The target was the IGFBP N-terminal domain of mouse insulin-like growth factor-binding protein 3.

Target sequence: PVVRCEPCDARALSQCAPPPTAPACTELVREPGCGCCLTCALREGDACGVYTERCGTGLRCQPRPAEQYPLRALLNGRGFCANA

Starting minibinder sequence: SAEETLQMLRKKAIALVEFLEDRGFINEKQRRDEVKVVNKIKNSKELLERFYKFAKKVFANRPSAFQQFKEEFIKAVKKLKAAGEINFDVDLN

Here is the predicted structure of the unmutated complex.
């Protein structure tokens, strides 16, 4: 589940950029790192990592199967969103 | 500004903590506890040193993962210094 660090009050929400809309964005997720703002979820096959936007529902950011250094890849955004 | 740098670093630290929980390296209580610690830290040096110490503990039994984290952490600190975001050395002990 999404972690909340601070209450997402009106001031915090007012600082968010407007979330993207269809057709550019099909699903909204909260930003990583205890953020209050909504971001566009990454789709199946999109590049992802520890610090990128989150993958959408049913997907998890995974290293490629042959990745020799999987954590380094994920820290550098070289994972991909795949069915979990 | 120094406050903007601190907020950016805090978000990154918490993103890593969330990632670690998602992958099963820590449980929900460990994530909640570390997030509370991170949110109380008031300066970037203390935050970076806490972040490294926490990761070192989490990866204590996974030396390849820790080495990967350490190398990327050192690169990130060098980039912050080069960009003028921080002006101090980070203690890795």
């Amino acid at each position: 589940p999404v972690v909340r660090c601070e209450p997402c009050d009106a001031r915090a929400l007012s600082q968010c950029a407007p979330p993207p809309t269809a057709p550019a964005c099909t699903e909204l997720v909260r930003e990583p790192g205890c953020g209050c703002c909504l971001t566009c979820a990454l789709r199946e096959g999109d590049a992802c990592g520890v610090y990128t936007e989150r993958c959408g529902t049913g997907l998890r950011c995974q290293p490629r199967p042959a990745e020799q250094y999987p954590l380094r890849a994920l820290l550098n955004g070289r994972g991909f969103c795949a069915n979990a | 500004s120094a406050e903007e740098t601190l907020q950016m670093l805090r978000k990154k630290a918490i993103a890593l903590v969330e990632f670690l929980e998602d992958r099963g390296f820590i449980n929900e209580k460990q994530r909640r506890d570390e997030v509370k610690v991170v949110n109380k830290i008031k300066n970037s040096k203390e935050l970076l040193e806490r972040f490294y110490k926490f990761a070192k503990k989490v990866f204590a039994n996974r030396p390849s993962a820790f080495q990967q984290f350490k190398e990327e952490f050192i690169k990130a600190v060098k980039k912050l210094k080069a960009a003028g975001e921080i002006n101090f050395d980070v203690d890795l002990n």

All structures and outcomes described here were computed predictions, not measurements.

## Variant 1

Carrying lysine 12 to valine and glutamate 18 to alanine, the binder was predicted to attach far less firmly than the starting design, which remained the template. In the first helix, Glu18 had hydrogen-bonded to the backbone of target Gly33 and Cys34 and formed a salt bridge with target Arg54. Alanine only grazed target Gly33, while Val12 still touched target Tyr51. Salt bridges from binder Lys11 and Asp22 also disappeared. The combined polar losses may have mattered, but neither substitution could be blamed alone.

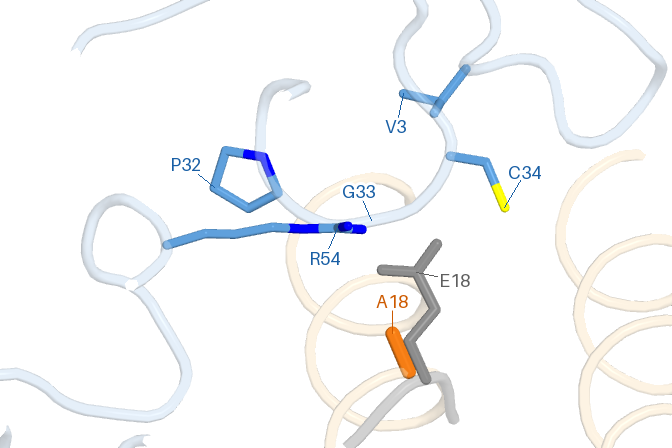
Glutamate 18 to alanine, with the old side chain gray, the new one orange, and target residues including Gly33, Cys34 and Arg54 blue. The close-ups each come from a single predicted structure, whose polar contacts are dashed; the discussion ignores those that don't recur across predictions.

## Variant 2

The predicted effect of lysine 11 to asparagine and glutamate 72 to tyrosine on binding was neutral, so the template stayed. Binder positions 11 and 72 gave up salt bridges with target Glu31 and Arg72, respectively. Asn11 instead met target Val3, and Tyr72, in the fourth helix, lay against target Tyr51, Leu75 and Asn76. The new packing may have offset the lost charge pairing.

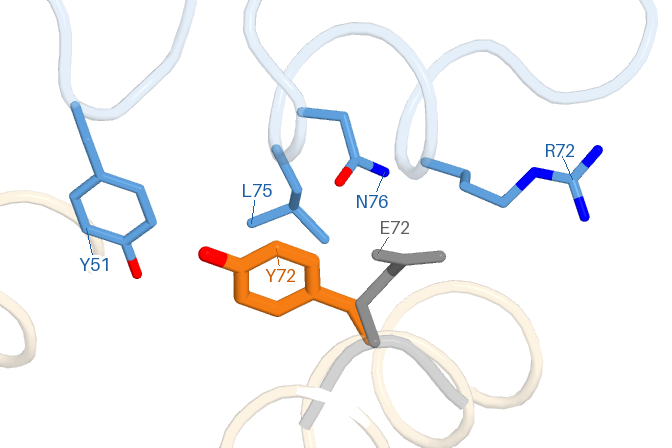
Glutamate 72 to tyrosine, with target Tyr51, Arg72, Leu75 and Asn76.

## Variant 3

Glutamate 18 to tryptophan with asparagine 39 to isoleucine registered no predicted change from the template and was set aside. Tryptophan lost the glutamate's hydrogen bonds and salt bridge, merely brushing target Gly33 and Cys34. In the second helix, Ile39 kept the contact with target Cys5. Either the bonds of Glu18 were dispensable here, or the more hydrophobic residue at 39 compensated.

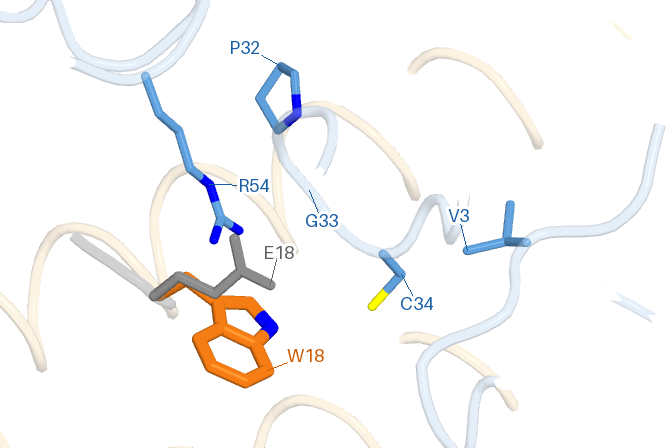
Glutamate 18 to tryptophan, near target Gly33, Cys34 and Arg54.

## Variant 4

With leucine 16 to tryptophan and glutamine 68 to tyrosine, the binder was expected to hold much less firmly, and neither was kept. The bulkier residue at 16 exchanged target Val50 for Leu71 and Leu75. In the fourth helix, Tyr68 still touched target Tyr69 and Arg72 but lacked the glutamine's hydrogen bonds to the backbone of target Leu71 and Arg72. Covering backbone groups without bonding to them is generally costly, although the tryptophan could also have contributed.

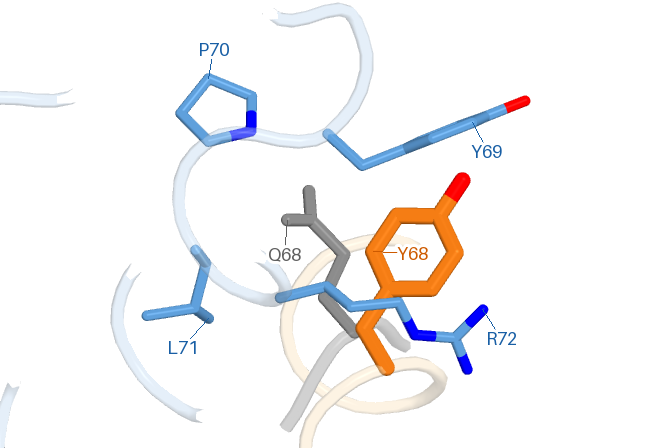
Glutamine 68 to tyrosine, with target Tyr69, Pro70, Leu71 and Arg72.

## Variant 5

The modelled effect of glutamate 18 to threonine and glutamine 68 to leucine on binding was negative, and the template was retained. Thr18 preserved a hydrogen bond to the backbone of target Gly33 but lost the links to target Cys34 and Arg54. Leu68, whose side chain cannot hydrogen-bond, touched only target Tyr69. Since variant 3 had tolerated replacing Glu18, the loss of Gln68 seemed the likelier cause.

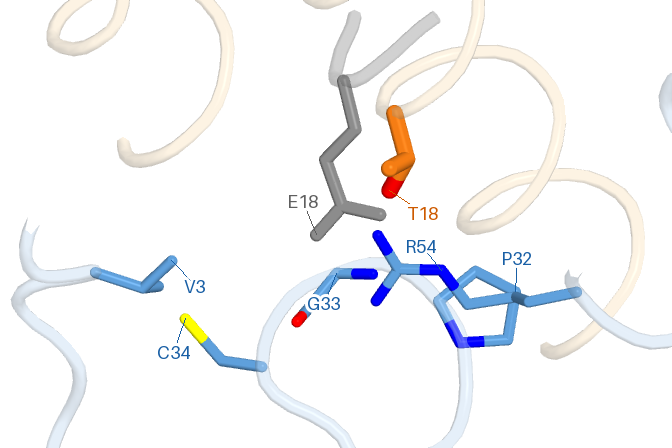
Glutamate 18 to threonine, near target Pro32, Gly33, Cys34 and Arg54.

## Variant 6

Aspartate 22 to glutamate was computed to be level with the template and was not adopted. In the first helix, Asp22 had formed a salt bridge with target Arg60, whereas Glu22 engaged that residue through a backbone hydrogen bond. This particular salt bridge therefore appeared replaceable.

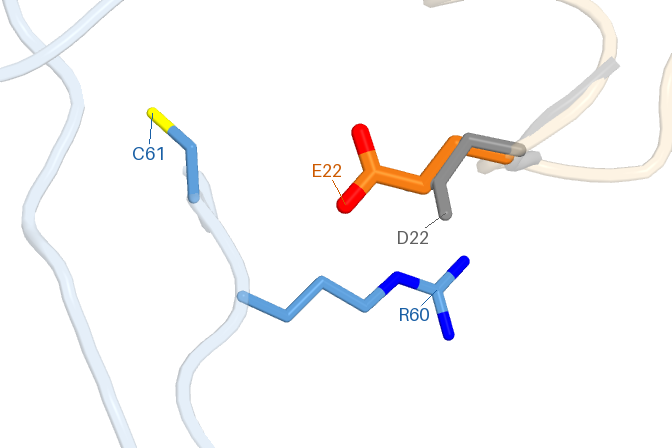
Aspartate 22 to glutamate, beside target Arg60 and Cys61.

## Variant 7

Carrying alanine 15 to leucine and glutamate 18 to glutamine, the binder was predicted to attach about as firmly as the template, which stayed. In the first helix, Leu15 extended the alanine's contact with target Pro32 to Gly33 and Tyr51. Gln18 still bonded to the backbone of target Gly33 but, being uncharged, lost the salt bridge to target Arg54. A gain and a loss may have cancelled, or both may have been small.

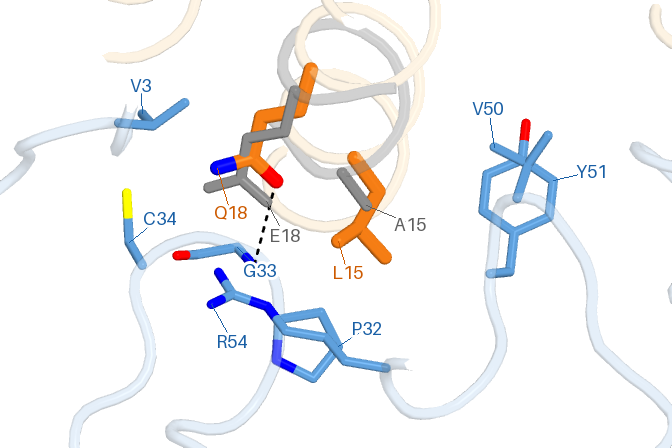
Glutamate 18 to glutamine and alanine 15 to leucine, with target Val3, Pro32, Gly33, Tyr51 and Arg54.

## Variant 8

Phenylalanine 25 to tyrosine and alanine 76 to phenylalanine had a neutral predicted effect on binding and were dropped. Position 25 lay in a binder loop and position 76 in the fourth helix. Neither touched the target consistently before or after, which probably explained the indifference.

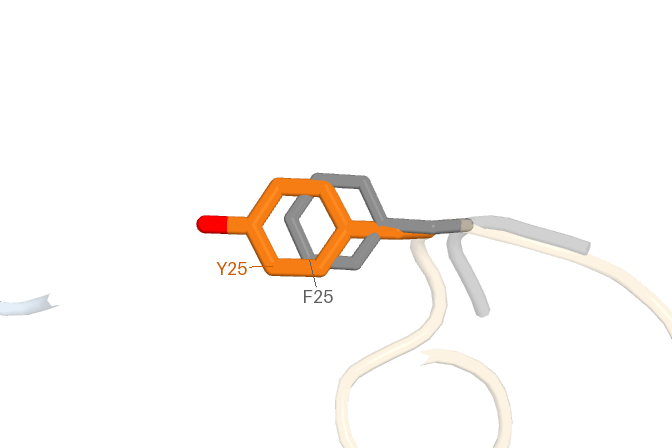
Phenylalanine 25 to tyrosine, with no target residue near enough to show.

## Variant 9

Arginine 23 to glutamine gave a slight predicted improvement and entered the template. In the first helix, Arg23 had hydrogen-bonded to the backbone of target Cys61 while holding its positive charge near target Arg60. Glutamine kept the hydrogen bond and settled against that arginine. The benefit most likely came from removing a repulsion without sacrificing a useful bond.

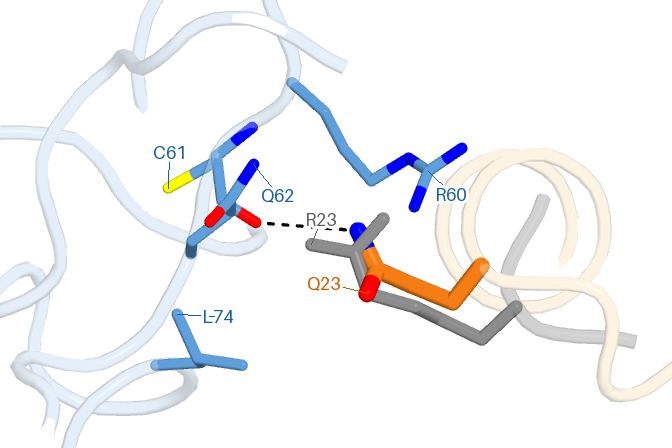
Arginine 23 to glutamine, with target Arg60, Cys61, Gln62 and Leu74.

## Variant 10

With alanine 15 to tyrosine, the binder was expected to attach less firmly, so alanine stayed. In this template Ala15 touched target Pro32 and Tyr51. Tyrosine added target Gly33, but binder Lys11 lost both its contact with that glycine and its salt bridge to target Glu31. As leucine had been tolerated in variant 7, the rigid aromatic ring may have been too large for the site.

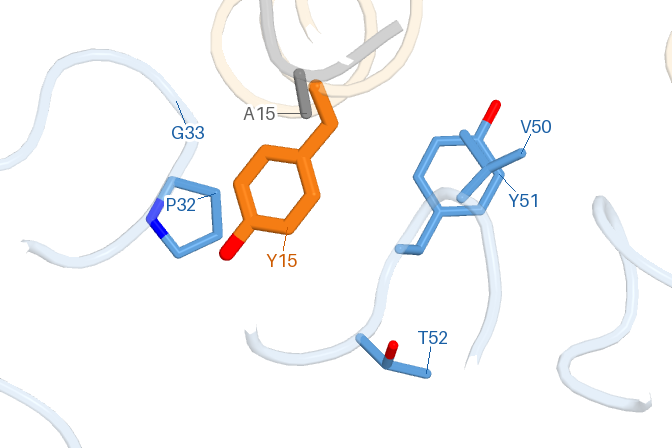
Alanine 15 to tyrosine, among target Pro32, Gly33, Val50 and Tyr51.

## Variant 11

The computed effect of isoleucine 14 to valine and alanine 76 to phenylalanine on binding was neutral, and neither was retained. The shorter Val14, in the first helix, stayed against target Gly33 and Cys34 but no longer reached target Cys5. Binder Arg10 picked up that contact, perhaps compensating. Phe76 again found no lasting partner.

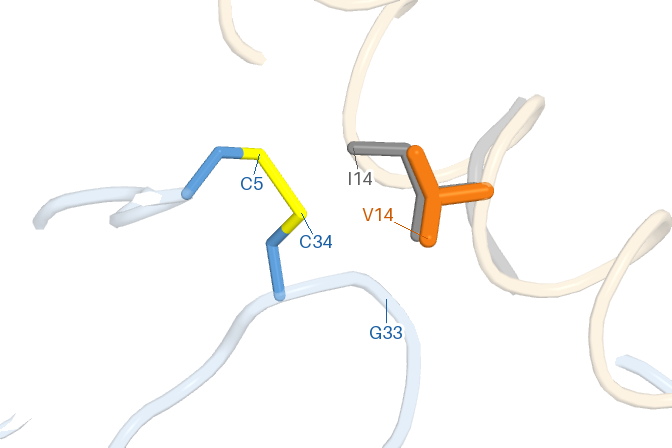
Isoleucine 14 to valine, beside target Cys5, Gly33 and Cys34.

## Variant 12

Lysine 11 to tyrosine with glutamate 71 to tyrosine brought no predicted change, leaving the template in place. Tyr11 lost the salt bridge to target Glu31 and rested against target Pro32 and Gly33. In the fourth helix, Tyr71 replaced a salt bridge to target Arg72 with packing against the same residue. As in variant 2, surface contact apparently could stand in for charge pairing.

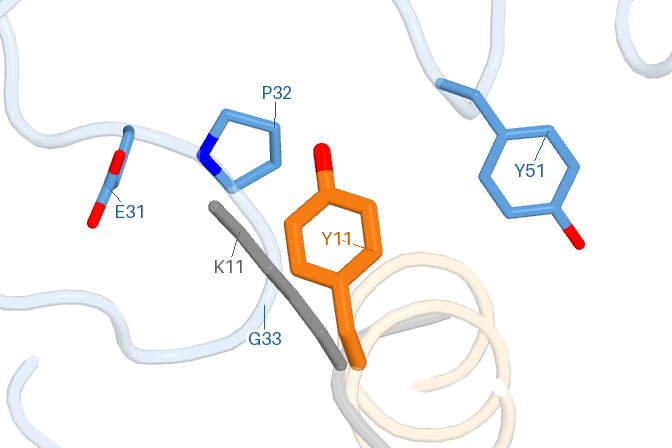
Lysine 11 to tyrosine, with target Glu31, Pro32, Gly33 and Tyr51.

## Variant 13

Carrying arginine 10 to lysine and alanine 15 to isoleucine, the binder was predicted to attach more firmly and became the template. Ile15 kept the alanine's contacts with target Pro32 and Tyr51 and added target Gly33 and Val50, while binder Lys12 gained a backbone hydrogen bond with target Tyr51. Position 10 made no persistent contact in either form, so isoleucine was the likelier contributor, though it was not tested alone. Its compact, branched shape may have suited this largely nonpolar patch better than leucine or tyrosine, neither of which had engaged target Val50.

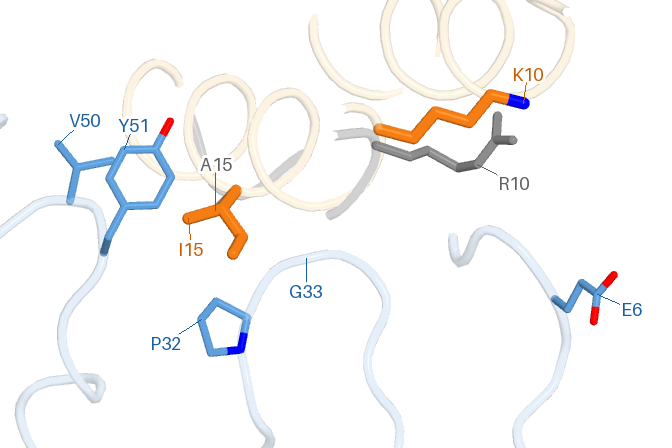
Alanine 15 to isoleucine and arginine 10 to lysine, with target Glu6, Pro32, Gly33, Val50 and Tyr51.

## Variant 14

The modelled effect of valine 35 to isoleucine and alanine 65 to leucine on binding was neutral, and the template stood. Both turned glancing contacts into closer ones, Ile35 in the second helix with target Cys5 and Cys34, and Leu65 in the fourth with target Leu71. However, binder Ile15 drew away from target Gly33, and binder Gln68 lost packing against target Arg72, possibly offsetting the gains.

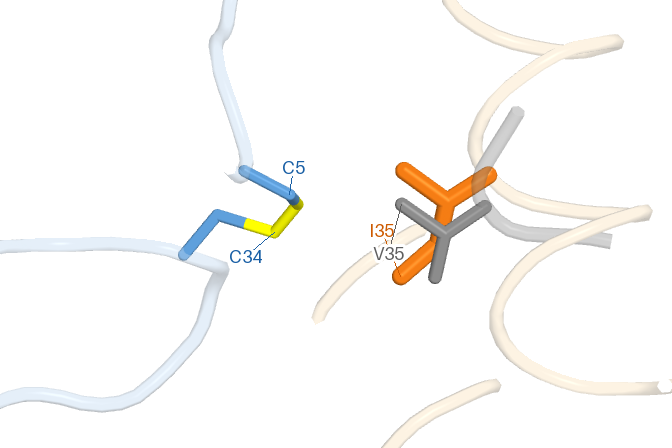
Valine 35 to isoleucine, beside target Cys5 and Cys34.

## Variant 15

Glutamate 18 to glutamine with arginine 31 to valine was predicted to match the template and was not carried forward. Gln18 lost the hydrogen bond to target Cys34 but bonded to target Arg54 and the backbone of target Pro1 and Gly33, suggesting that a neutral amide could serve here. In the second helix, Arg31 had only skimmed target Val3, so valine's lack of contact probably cost little.

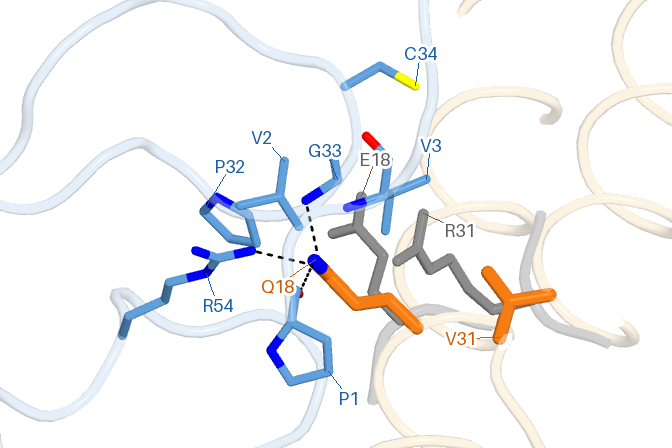
Glutamate 18 to glutamine and arginine 31 to valine, with target Pro1, Val3, Gly33, Cys34 and Arg54.

## Variant 16

With glutamine 68 to methionine and glutamate 71 to isoleucine, the binder was expected to hold far less firmly, and both were rejected. Met68 touched target Tyr69 and Arg72 but could not reproduce the glutamine's bonds to the target backbone. Ile71 made no stable contact, and target Arg72 lost its salt bridges to binder positions 71 and 72. Every variant replacing Gln68 had now fared poorly, which implicated its amide, although another substitution had always been present.

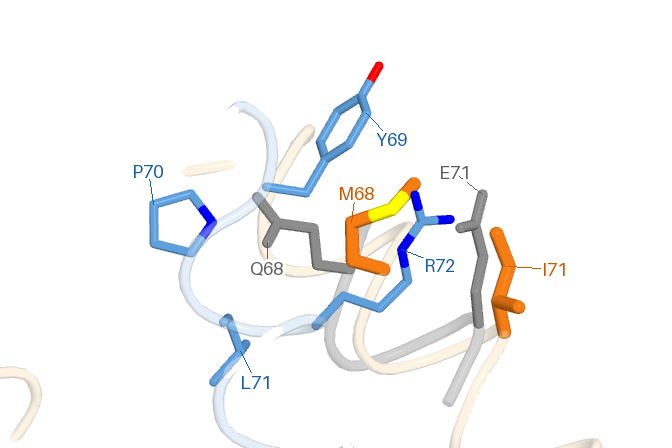
Glutamine 68 to methionine and glutamate 71 to isoleucine, with target Tyr69, Pro70, Leu71 and Arg72.

## Variant 17

The predicted effect of asparagine 39 to leucine and alanine 65 to leucine on binding was positive, and both joined the template. Asn39 had scarcely reached target Cys5, whereas the hydrophobic Leu39 lay along target Val3, Arg4 and Cys5. Leu65 again closed in on target Leu71, and binder Gln7 and Lys11 gained hydrogen bonds to the target backbone. Because Leu65 had brought no net gain in variant 14, Leu39 seemed the stronger candidate, but a joint effect remained possible.

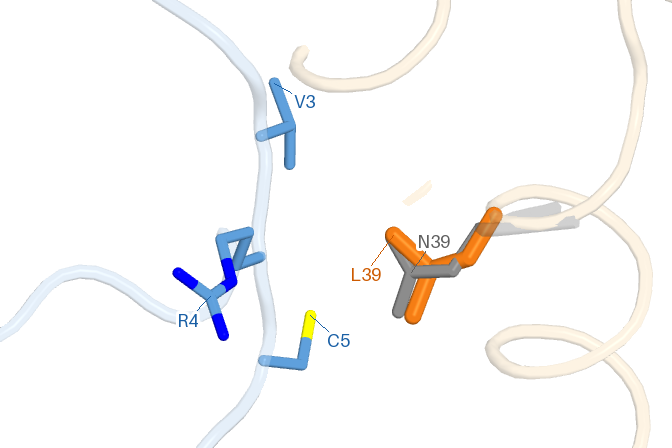
Asparagine 39 to leucine, beside target Val3, Arg4 and Cys5.

## The final design and the target's preferences

Variant 17 was the best overall, with predicted binding far better than that of the starting design. It carried Lys10, Ile15, Gln23, Leu39 and Leu65.

Final sequence: SAEETLQMLKKKAIILVEFLEDQGFINEKQRRDEVKVVLKIKNSKELLERFYKFAKKVFANRPSLFQQFKEEFIKAVKKLKAAGEINFDVDLN

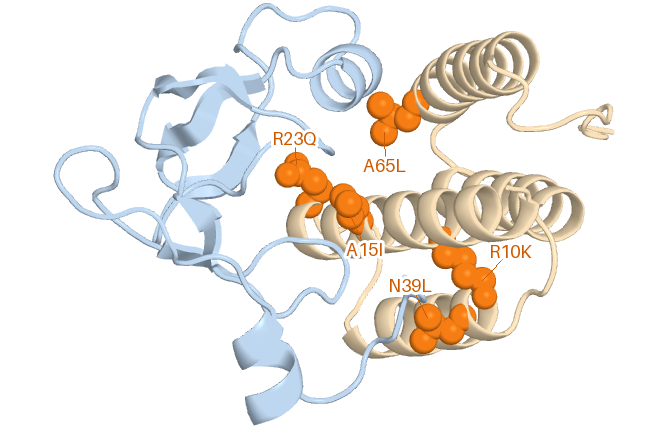
The final complex, with the target pale blue, the binder pale orange and side chains that differ from the start as orange spheres.

The predictions favored an interface carried mainly by the binder's first and fourth helices, combining hydrogen bonds to the target backbone with medium-sized hydrophobic side chains. Glutamine was preferred at 68, facing the backbone of target Leu71 and Arg72, and slightly preferred at 23, beside target Arg60 and Cys61. The best design placed isoleucine at 15 against target Pro32, Val50 and Tyr51, leucine at 39 along the target's N-terminal segment, and leucine at 65 against target Leu71. Binder Phe19 and Phe59 supplied further hydrophobic contact but were never varied.

Binder positions 11, 14, 22, 71 and 72 each tolerated some change. Position 18 retained glutamate, although variants with glutamine or tryptophan held level. The predictions argued against replacing Gln68, placing tyrosine at 15, keeping a positive charge at 23, or combining valine at 12 with alanine at 18, and they left tryptophan at 16 suspect.